Interviewer: The target is a bacterial DUF7710 domain-containing protein: MNQTDAVWVFHGADARFASAVFRERSQAIAWIERHALSGVLTVYPLDISVYDWALANGHFKPKSQAQSEARFIGAFSSAAQAHLHFENGRAE

The starting minibinder is: GVVFEFETSEEVLKFLERLREEVEKISPEAAEAVEAFIKKFEKAVEEGDLDGEFTIEIYLRKLEDGSYRVSVYIFSPNGYMRLKFVLPQ

In silico complex, binder last:
Amino acid sequence: MNQTDAVWVFHGADARFASAVFRERSQAIAWIERHALSGVLTVYPLDISVYDWALANGHFKPKSQAQSEARFIGAFSSAAQAHLHFENGRAE
Amino acid sequence: GVVFEFETSEEVLKFLERLREEVEKISPEAAEAVEAFIKKFEKAVEEGDLDGEFTIEIYLRKLEDGSYRVSVYIFSPNGYMRLKFVLPQ
């Protein structure tokens, strides 16, 4: 996936919503470090859901009807998405 | 960090209980945190908030006083949980 086809999304620890989106990983990391933030920084592809991306790339296969239903699809994420955990501005 | 993959919640529970037992040998206080985490995991699975295969990521960081911070992350396709605790040197 090239850089223009993905973004880095930061979801703060205990936050209801993501708080920032960056094109460049380095810019996201600098922001997280500057504010000593805790949370997860995750890559998201553009114009494709994480669910569909995971299916297309062999990272997920539904094992029940529930895993093909709206509630599940809408909540879907994958450990195969590149991600970094931060605690007090430091990557783990 | 170390990554573990499990197909079922039962496998995750077995892994977490072994973790609790080992942690208890070092710090009973930290083991209580692991026990509380196990109960939260059981409830999340029962309620459907974590469903499917699981990935567990564990990170260990040595602190300035020689103690270790342990971070445990559990991923399912539809949910995520984390636990942090400190083990003495």
């Amino acid at each position: 996936m090239n850089q223009t086809d993905a973004v880095w999304v930061f979801h703060g620890a205990d936050a209801r919503f993501a708080s920032a989106v960056f094109r460049e990983r380095s810019q996201a990391i600098a922001w997280i470090e500057r504010h000593a933030l805790s949370g997860v920084l995750t890559v998201y592809p553009l114009d494709i859901s994480v669910y569909d991306w995971a299916l297309a790339n062999g990272h997920f296969k539904p094992k029940s009807q529930a895993q093909s239903e709206a509630r599940f699809i809408g909540a879907f994420s994958s450990a195969a998405q590149a991600h970094l955990h931060f605690e007090n501005g430091r990557a783990e | 960090g170390v990554v573990f993959e499990f197909e079922t919640s039962e496998e995750v529970l077995k892994f977490l209980e072994r973790l609790r037992e080992e942690v208890e040998k070092i710090s009973p206080e930290a083991a209580e945190a692991v026990e509380a985490f196990i109960k939260k995991f059981e409830k999340a699975v029962e309620e459907g908030d974590l469903d499917g295969e699981f990935t567990i990521e564990i990170y260990l960081r040595k602190l300035e006083d020689g103690s270790y911070r342990v971070s445990v992350y559990i991923f399912s396709p539809n949910g995520y949980m984390r636990l942090k605790f400190v083990l003495p040197q």

Designer: Every structure and effect here is a model's prediction, plausible but unverified by measurement.

Interviewer: Quick question: does E53H+Y73N+R82L make the binder bind the target better?

Designer: No, predicted binding is far worse. In the starting binder, our reference, E53 forms a salt bridge with target K63, Y73 rests on target H85 and hydrogen-bonds to target E92, and R82 makes only glancing contact. The mutant cannot be placed reliably, and no single mutation can be blamed.

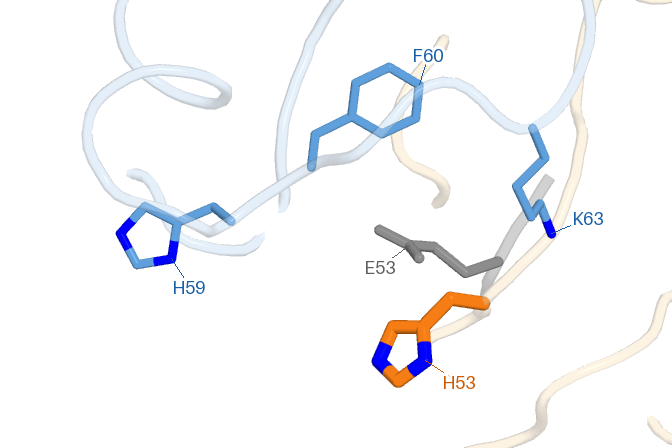
E53H near target H59, F60 and K63, with the old side chain gray, the new one orange and target residues blue. Only one of the repeated predictions is pictured each time, with dashes for its possible hydrogen bonds; the discussion ignores those that don't recur across predictions.

Interviewer: Does E57D reduce the binder's affinity?

Designer: Yes, predicted affinity falls sharply. E57, on the binder's second strand, hydrogen-bonds to target H83 and H85, while the mutant has no convincing bound arrangement. Aspartate keeps the charge but is one carbon shorter, so reach probably matters.

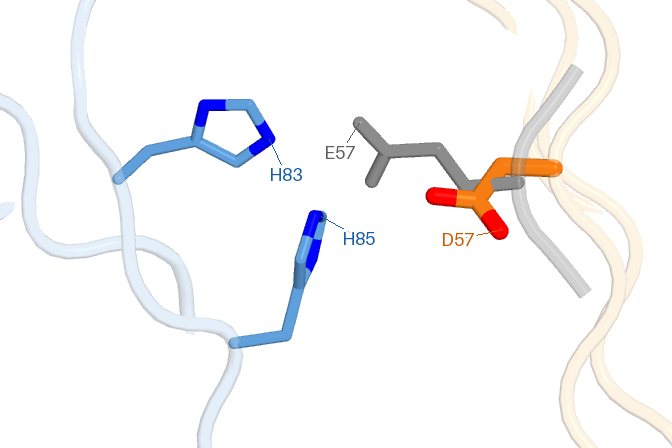
E57D beside target H83 and H85.

Interviewer: Tell me if R61H compromises binding.

Designer: No, modelled binding is intact, though no better, so the reference stays. On the second strand, binder R61 hydrogen-bonds to the backbone of target A91 but sits near the similarly charged target R90. Histidine makes no lasting contact, so losing a bond and easing repulsion may cancel.

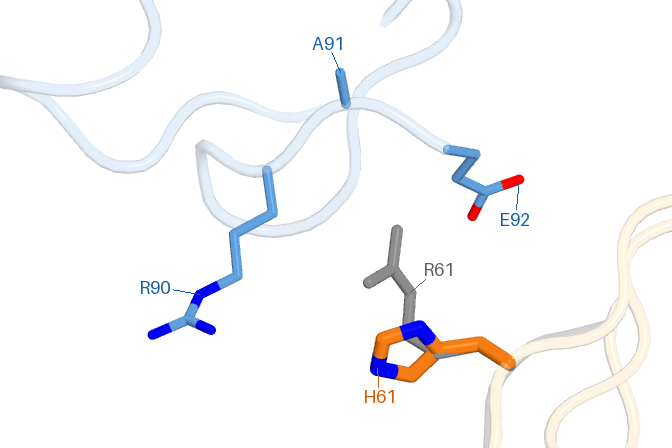
R61H with target R90, A91 and E92.

Interviewer: After E53W+F75L+P77T, how well does this binder bind?

Designer: Less well, the prediction says. Binder W53 trades the salt bridge for contacts including target F60, F72 and F76. Binder L75 keeps target H85 but loses A79 and H83, and binder T77 loses proline's backbone hydrogen bond with target S77. The whole binder also shifts, obscuring each mutation's part.

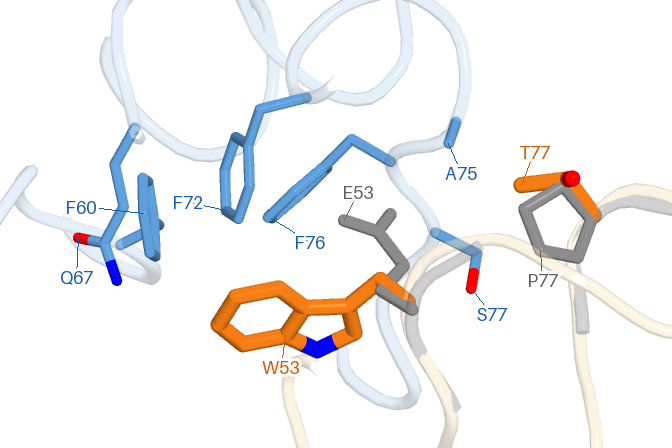
P77T and E53W near target F60, F72, F76 and S77, with the old binder overlaid on the new pose.

Interviewer: Does R69E make it bind better?

Designer: No, it is predicted to bind worse. R69, on the binder's third strand, lies against target E87 and forms a salt bridge with target E92. Glutamate puts a negative charge beside that same E92, probably turning attraction into repulsion.

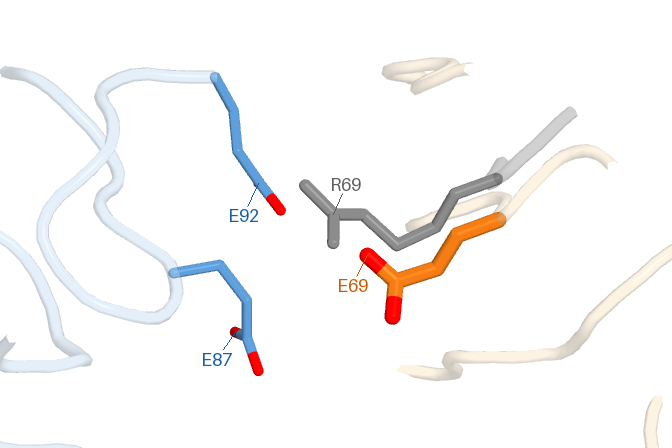
R69E beside target E87 and E92.

Interviewer: Does E7W+G52L+Y73L reduce affinity?

Designer: Yes, computed affinity drops greatly, with no dependable placement on the target. The binder's loop residues E7 and G52 have little or no target contact, whereas leucine at 73 removes the ring against target H85 and the hydroxyl bonding to target E92. That is a plausible cause, but replacing a flexible glycine could also strain its loop.

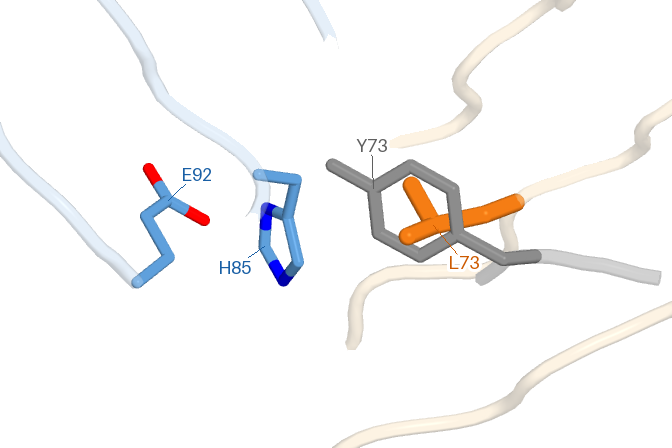
Y73L with target H85 and E92.

Interviewer: Tell me if F75H compromises binding.

Designer: It doesn't; it greatly strengthens predicted binding, and this mutant becomes the reference. On the third strand, binder F75 sits against target A79, H83 and H85. Histidine nestles against target S78 and A79 and hydrogen-bonds to both the backbone and side chain of target S77. A ring with polar nitrogens seems to suit this partly polar patch.

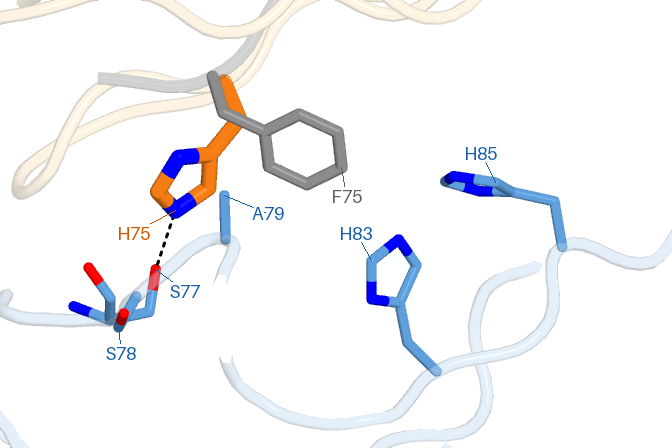
F75H among target S77, S78, A79, H83 and H85.

Interviewer: After Y73H, how well does it bind?

Designer: About as well as before in the model, so the reference keeps Y73. Both side chains lean on target H85 from the third strand and hydrogen-bond to target E92, suggesting that either polar ring can do this job.

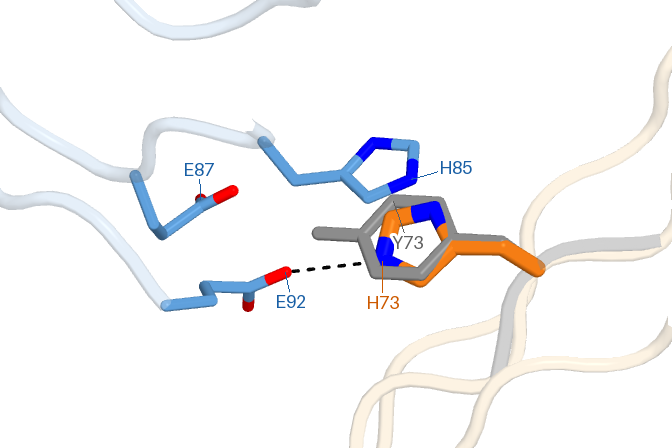
Y73H near target H85, E87 and E92.

Interviewer: Does E53R+R61H+Y73I improve binding?

Designer: No, expected binding is far worse, and no reliable complex emerges. Binder R53 brings a positive charge where glutamate paired with target K63, and binder I73 has no polar group for target E92. R61H alone was neutral earlier, which casts suspicion on the other two without separating them.

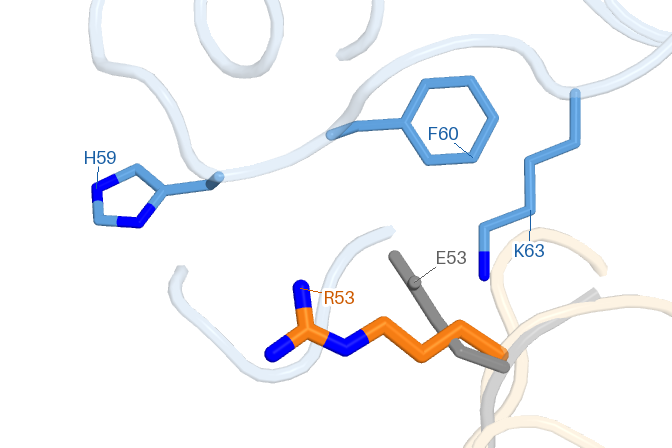
E53R near target H59, F60 and K63.

Interviewer: Does D51Y+G52H+E57S reduce affinity?

Designer: Yes, by a large predicted margin, leaving the binder's position uncertain. Serine is probably too short to replace binder E57's bonds to target H83 and H85, echoing E57D. The other mutations add bulk to a loop near target Q67 and F72 and may contribute.

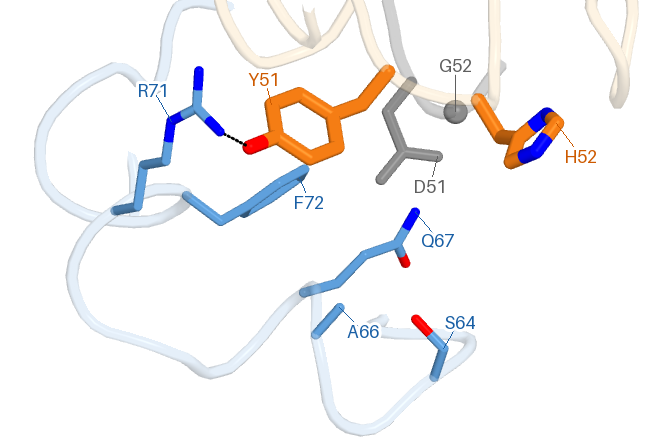
D51Y and G52H near target Q67, R71 and F72.

Interviewer: Tell me if D51L compromises binding.

Designer: Yes, modelled binding is badly compromised. Either loop residue touches target F72, but binder D49 loses its salt bridge to target R71, and binder H75 its bond to the backbone of target S77. New contacts, including binder E7 pairing with target K63, apparently don't compensate. The damage may be indirect.

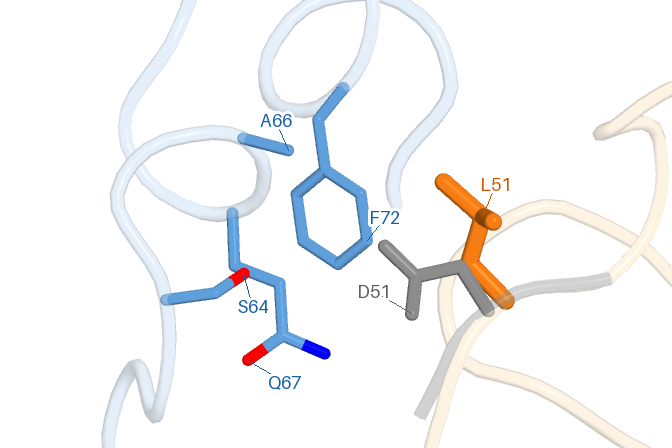
D51L with target S64, A66, Q67 and F72.

Interviewer: After D51E+E53D+P77N, how well does it bind?

Designer: Better, by prediction, and all three loop mutations enter the reference. Binder E51 only grazes target F72, while binder D53 keeps the salt bridge to target K63 and adds contact with target F60. Binder N77 gives up target F72 but retains the backbone pairing with target S77 and bonds to that backbone through its side chain too. Elsewhere, binder H75 gains a hydrogen bond to target H85. The credit belongs to the set.

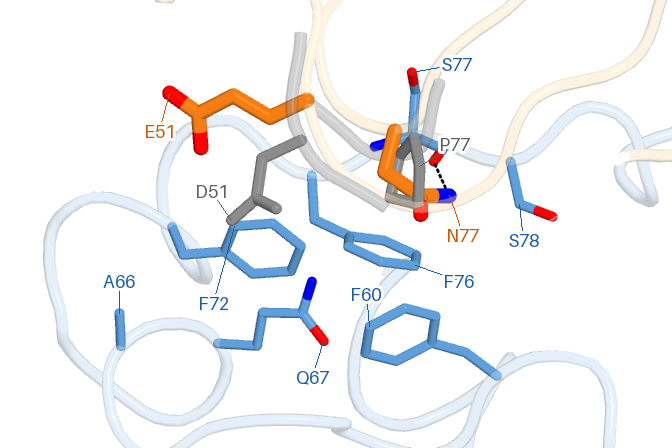
P77N and D51E near target F60, F72, F76 and S77.

Interviewer: Does D53S make it bind better?

Designer: No, computed binding weakens. Binder D53 touches target F60 and pairs with target K63, whereas serine merely brushes that lysine. The lost negative charge is the likely reason.

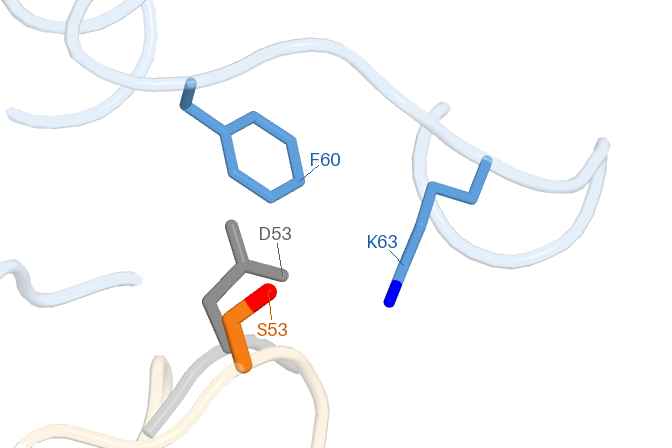
D53S beside target F60 and K63.

Interviewer: Does Y59K reduce affinity?

Designer: Yes, it lowers predicted affinity. On the second strand, lysine keeps tyrosine's contact with target E92 and adds a hydrogen bond to its backbone. However, binder Y73 loses its bond to target E87, and binder H75 its bond to target H85. The tyrosine may help organize its neighbours.

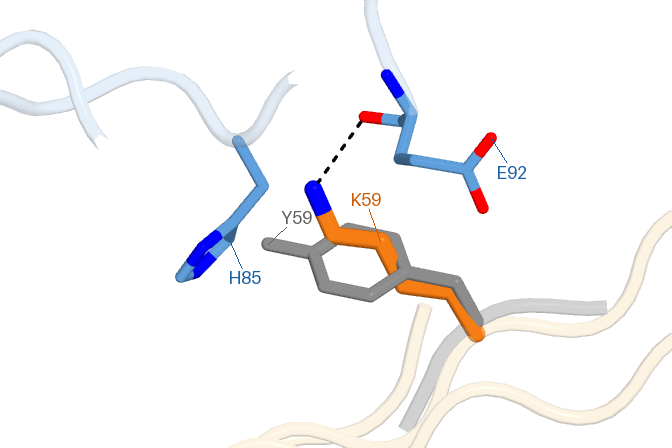
Y59K with target H85 and E92.

Interviewer: Tell me if N77M compromises binding.

Designer: Yes, severely, according to the model. Methionine keeps the backbone pairing with target S77 and adds target F72 to the contacts with target F60 and F76. It lacks asparagine's side-chain hydrogen bond, though, and its longer, flexible chain may fit this loop poorly despite the hydrophobic surroundings.

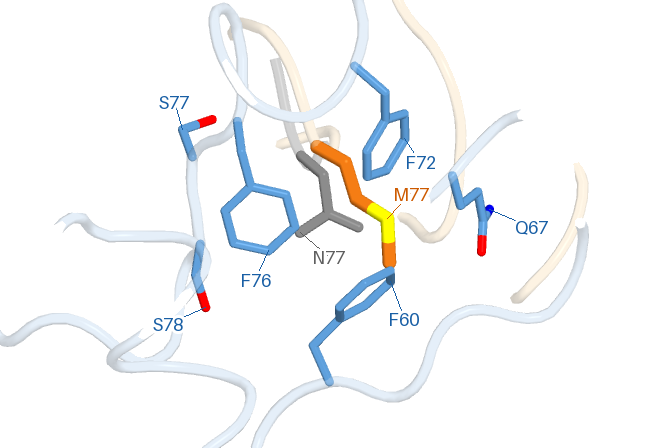
N77M among target F60, F72, F76 and S77.

Interviewer: After Y80T, how well does it bind?

Designer: Predicted binding is about the same, so the reference stands. Y80, on the binder's fourth strand, lies against target V40 and H85, while threonine makes no persistent contact. Gains elsewhere, such as a salt bridge from binder K84 to target E92, may offset the loss.

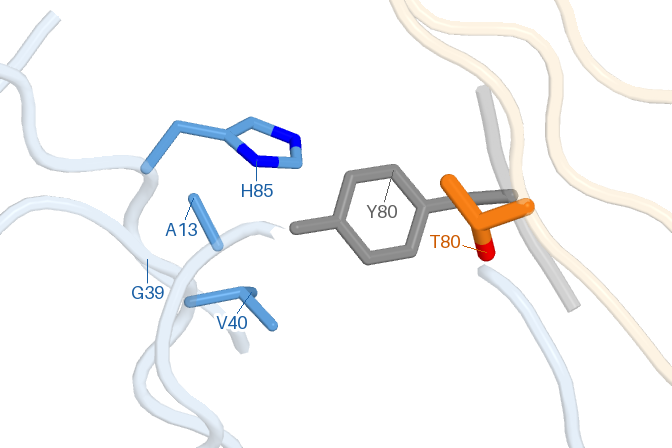
Y80T near target A13, G39, V40 and H85.

Interviewer: Does Y80L make it bind better?

Designer: Yes, predicted binding goes up, making this the reference. Leucine keeps the contacts with target V40 and H85, while binder Y59 settles against target H85 and binder R82 swaps its salt bridge with target E87 for a bond to the backbone of target A13. Perhaps leucine frees room while preserving the contact threonine loses.

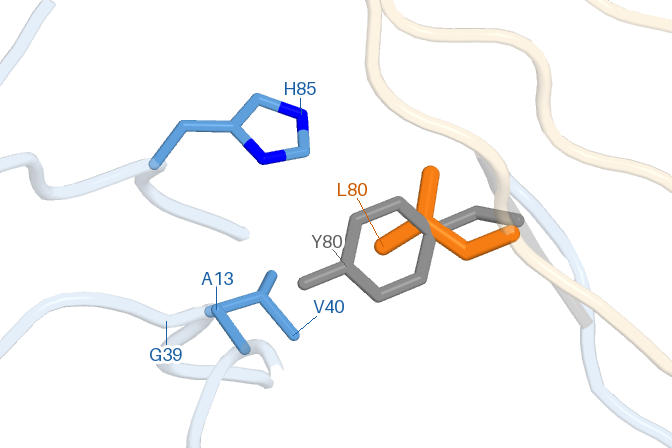
Y80L near target A13, G39, V40 and H85.

Interviewer: Does D53N+Y59E+R69E reduce affinity?

Designer: Yes, expected affinity falls steeply. Binder N53 offers target K63 a hydrogen bond in place of a salt bridge, binder E59 loses hold of target H85 and E92, and binder E69 exchanges a salt bridge with target E87 for a like charge near target E92. Adding acids beside an acidic patch probably hurts, though the individual costs are unresolved.

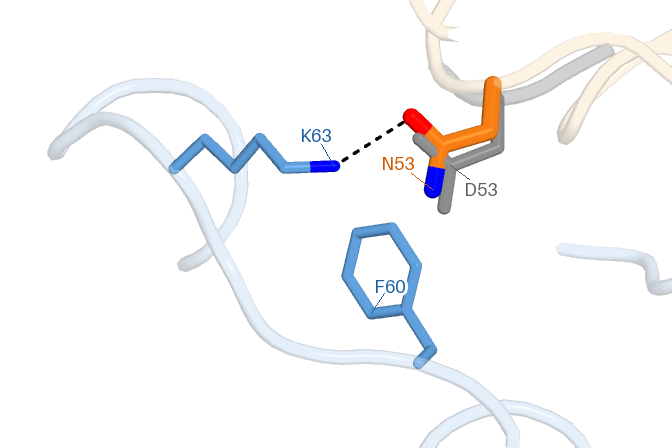
D53N beside target F60 and K63.

Interviewer: Which design comes out best overall?

Designer: The one carrying D51E+E53D+F75H+P77N+Y80L, predicted to bind far better than the start, with a confidently modelled interface: GVVFEFETSEEVLKFLERLREEVEKISPEAAEAVEAFIKKFEKAVEEGDLEGDFTIEIYLRKLEDGSYRVSVYIHSNNGLMRLKFVLPQ

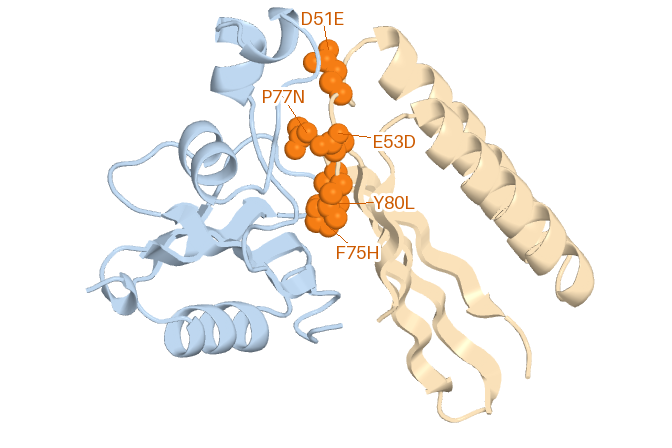
The final complex, with the target pale blue, the binder pale orange and side chains that differ from the start as orange spheres.

Interviewer: What does this target want from a binder?

Designer: Along the binder's strands, the predictions favor glutamate at 57 to reach target H83 and H85, histidine at 75 for the polar patch around target S77 and H85, and a hydrogen-bonding ring, tyrosine or histidine, at 73. Near the target's acidic E87 and E92, they favor tyrosine at binder position 59 and arginine at 69. Leucine at binder position 80 suits target V40 and H85.

In the binder's loops, they favor an acid at 53 facing target K63, asparagine at 77 bonding to the backbone of target S77, and an acid at 51, which pairs with target R71 in the final model. They argue against shortening binder residue 57, putting a negative charge at 69, or replacing the polar loop residues with leucine at 51 or methionine at 77, even beside the target's phenylalanines.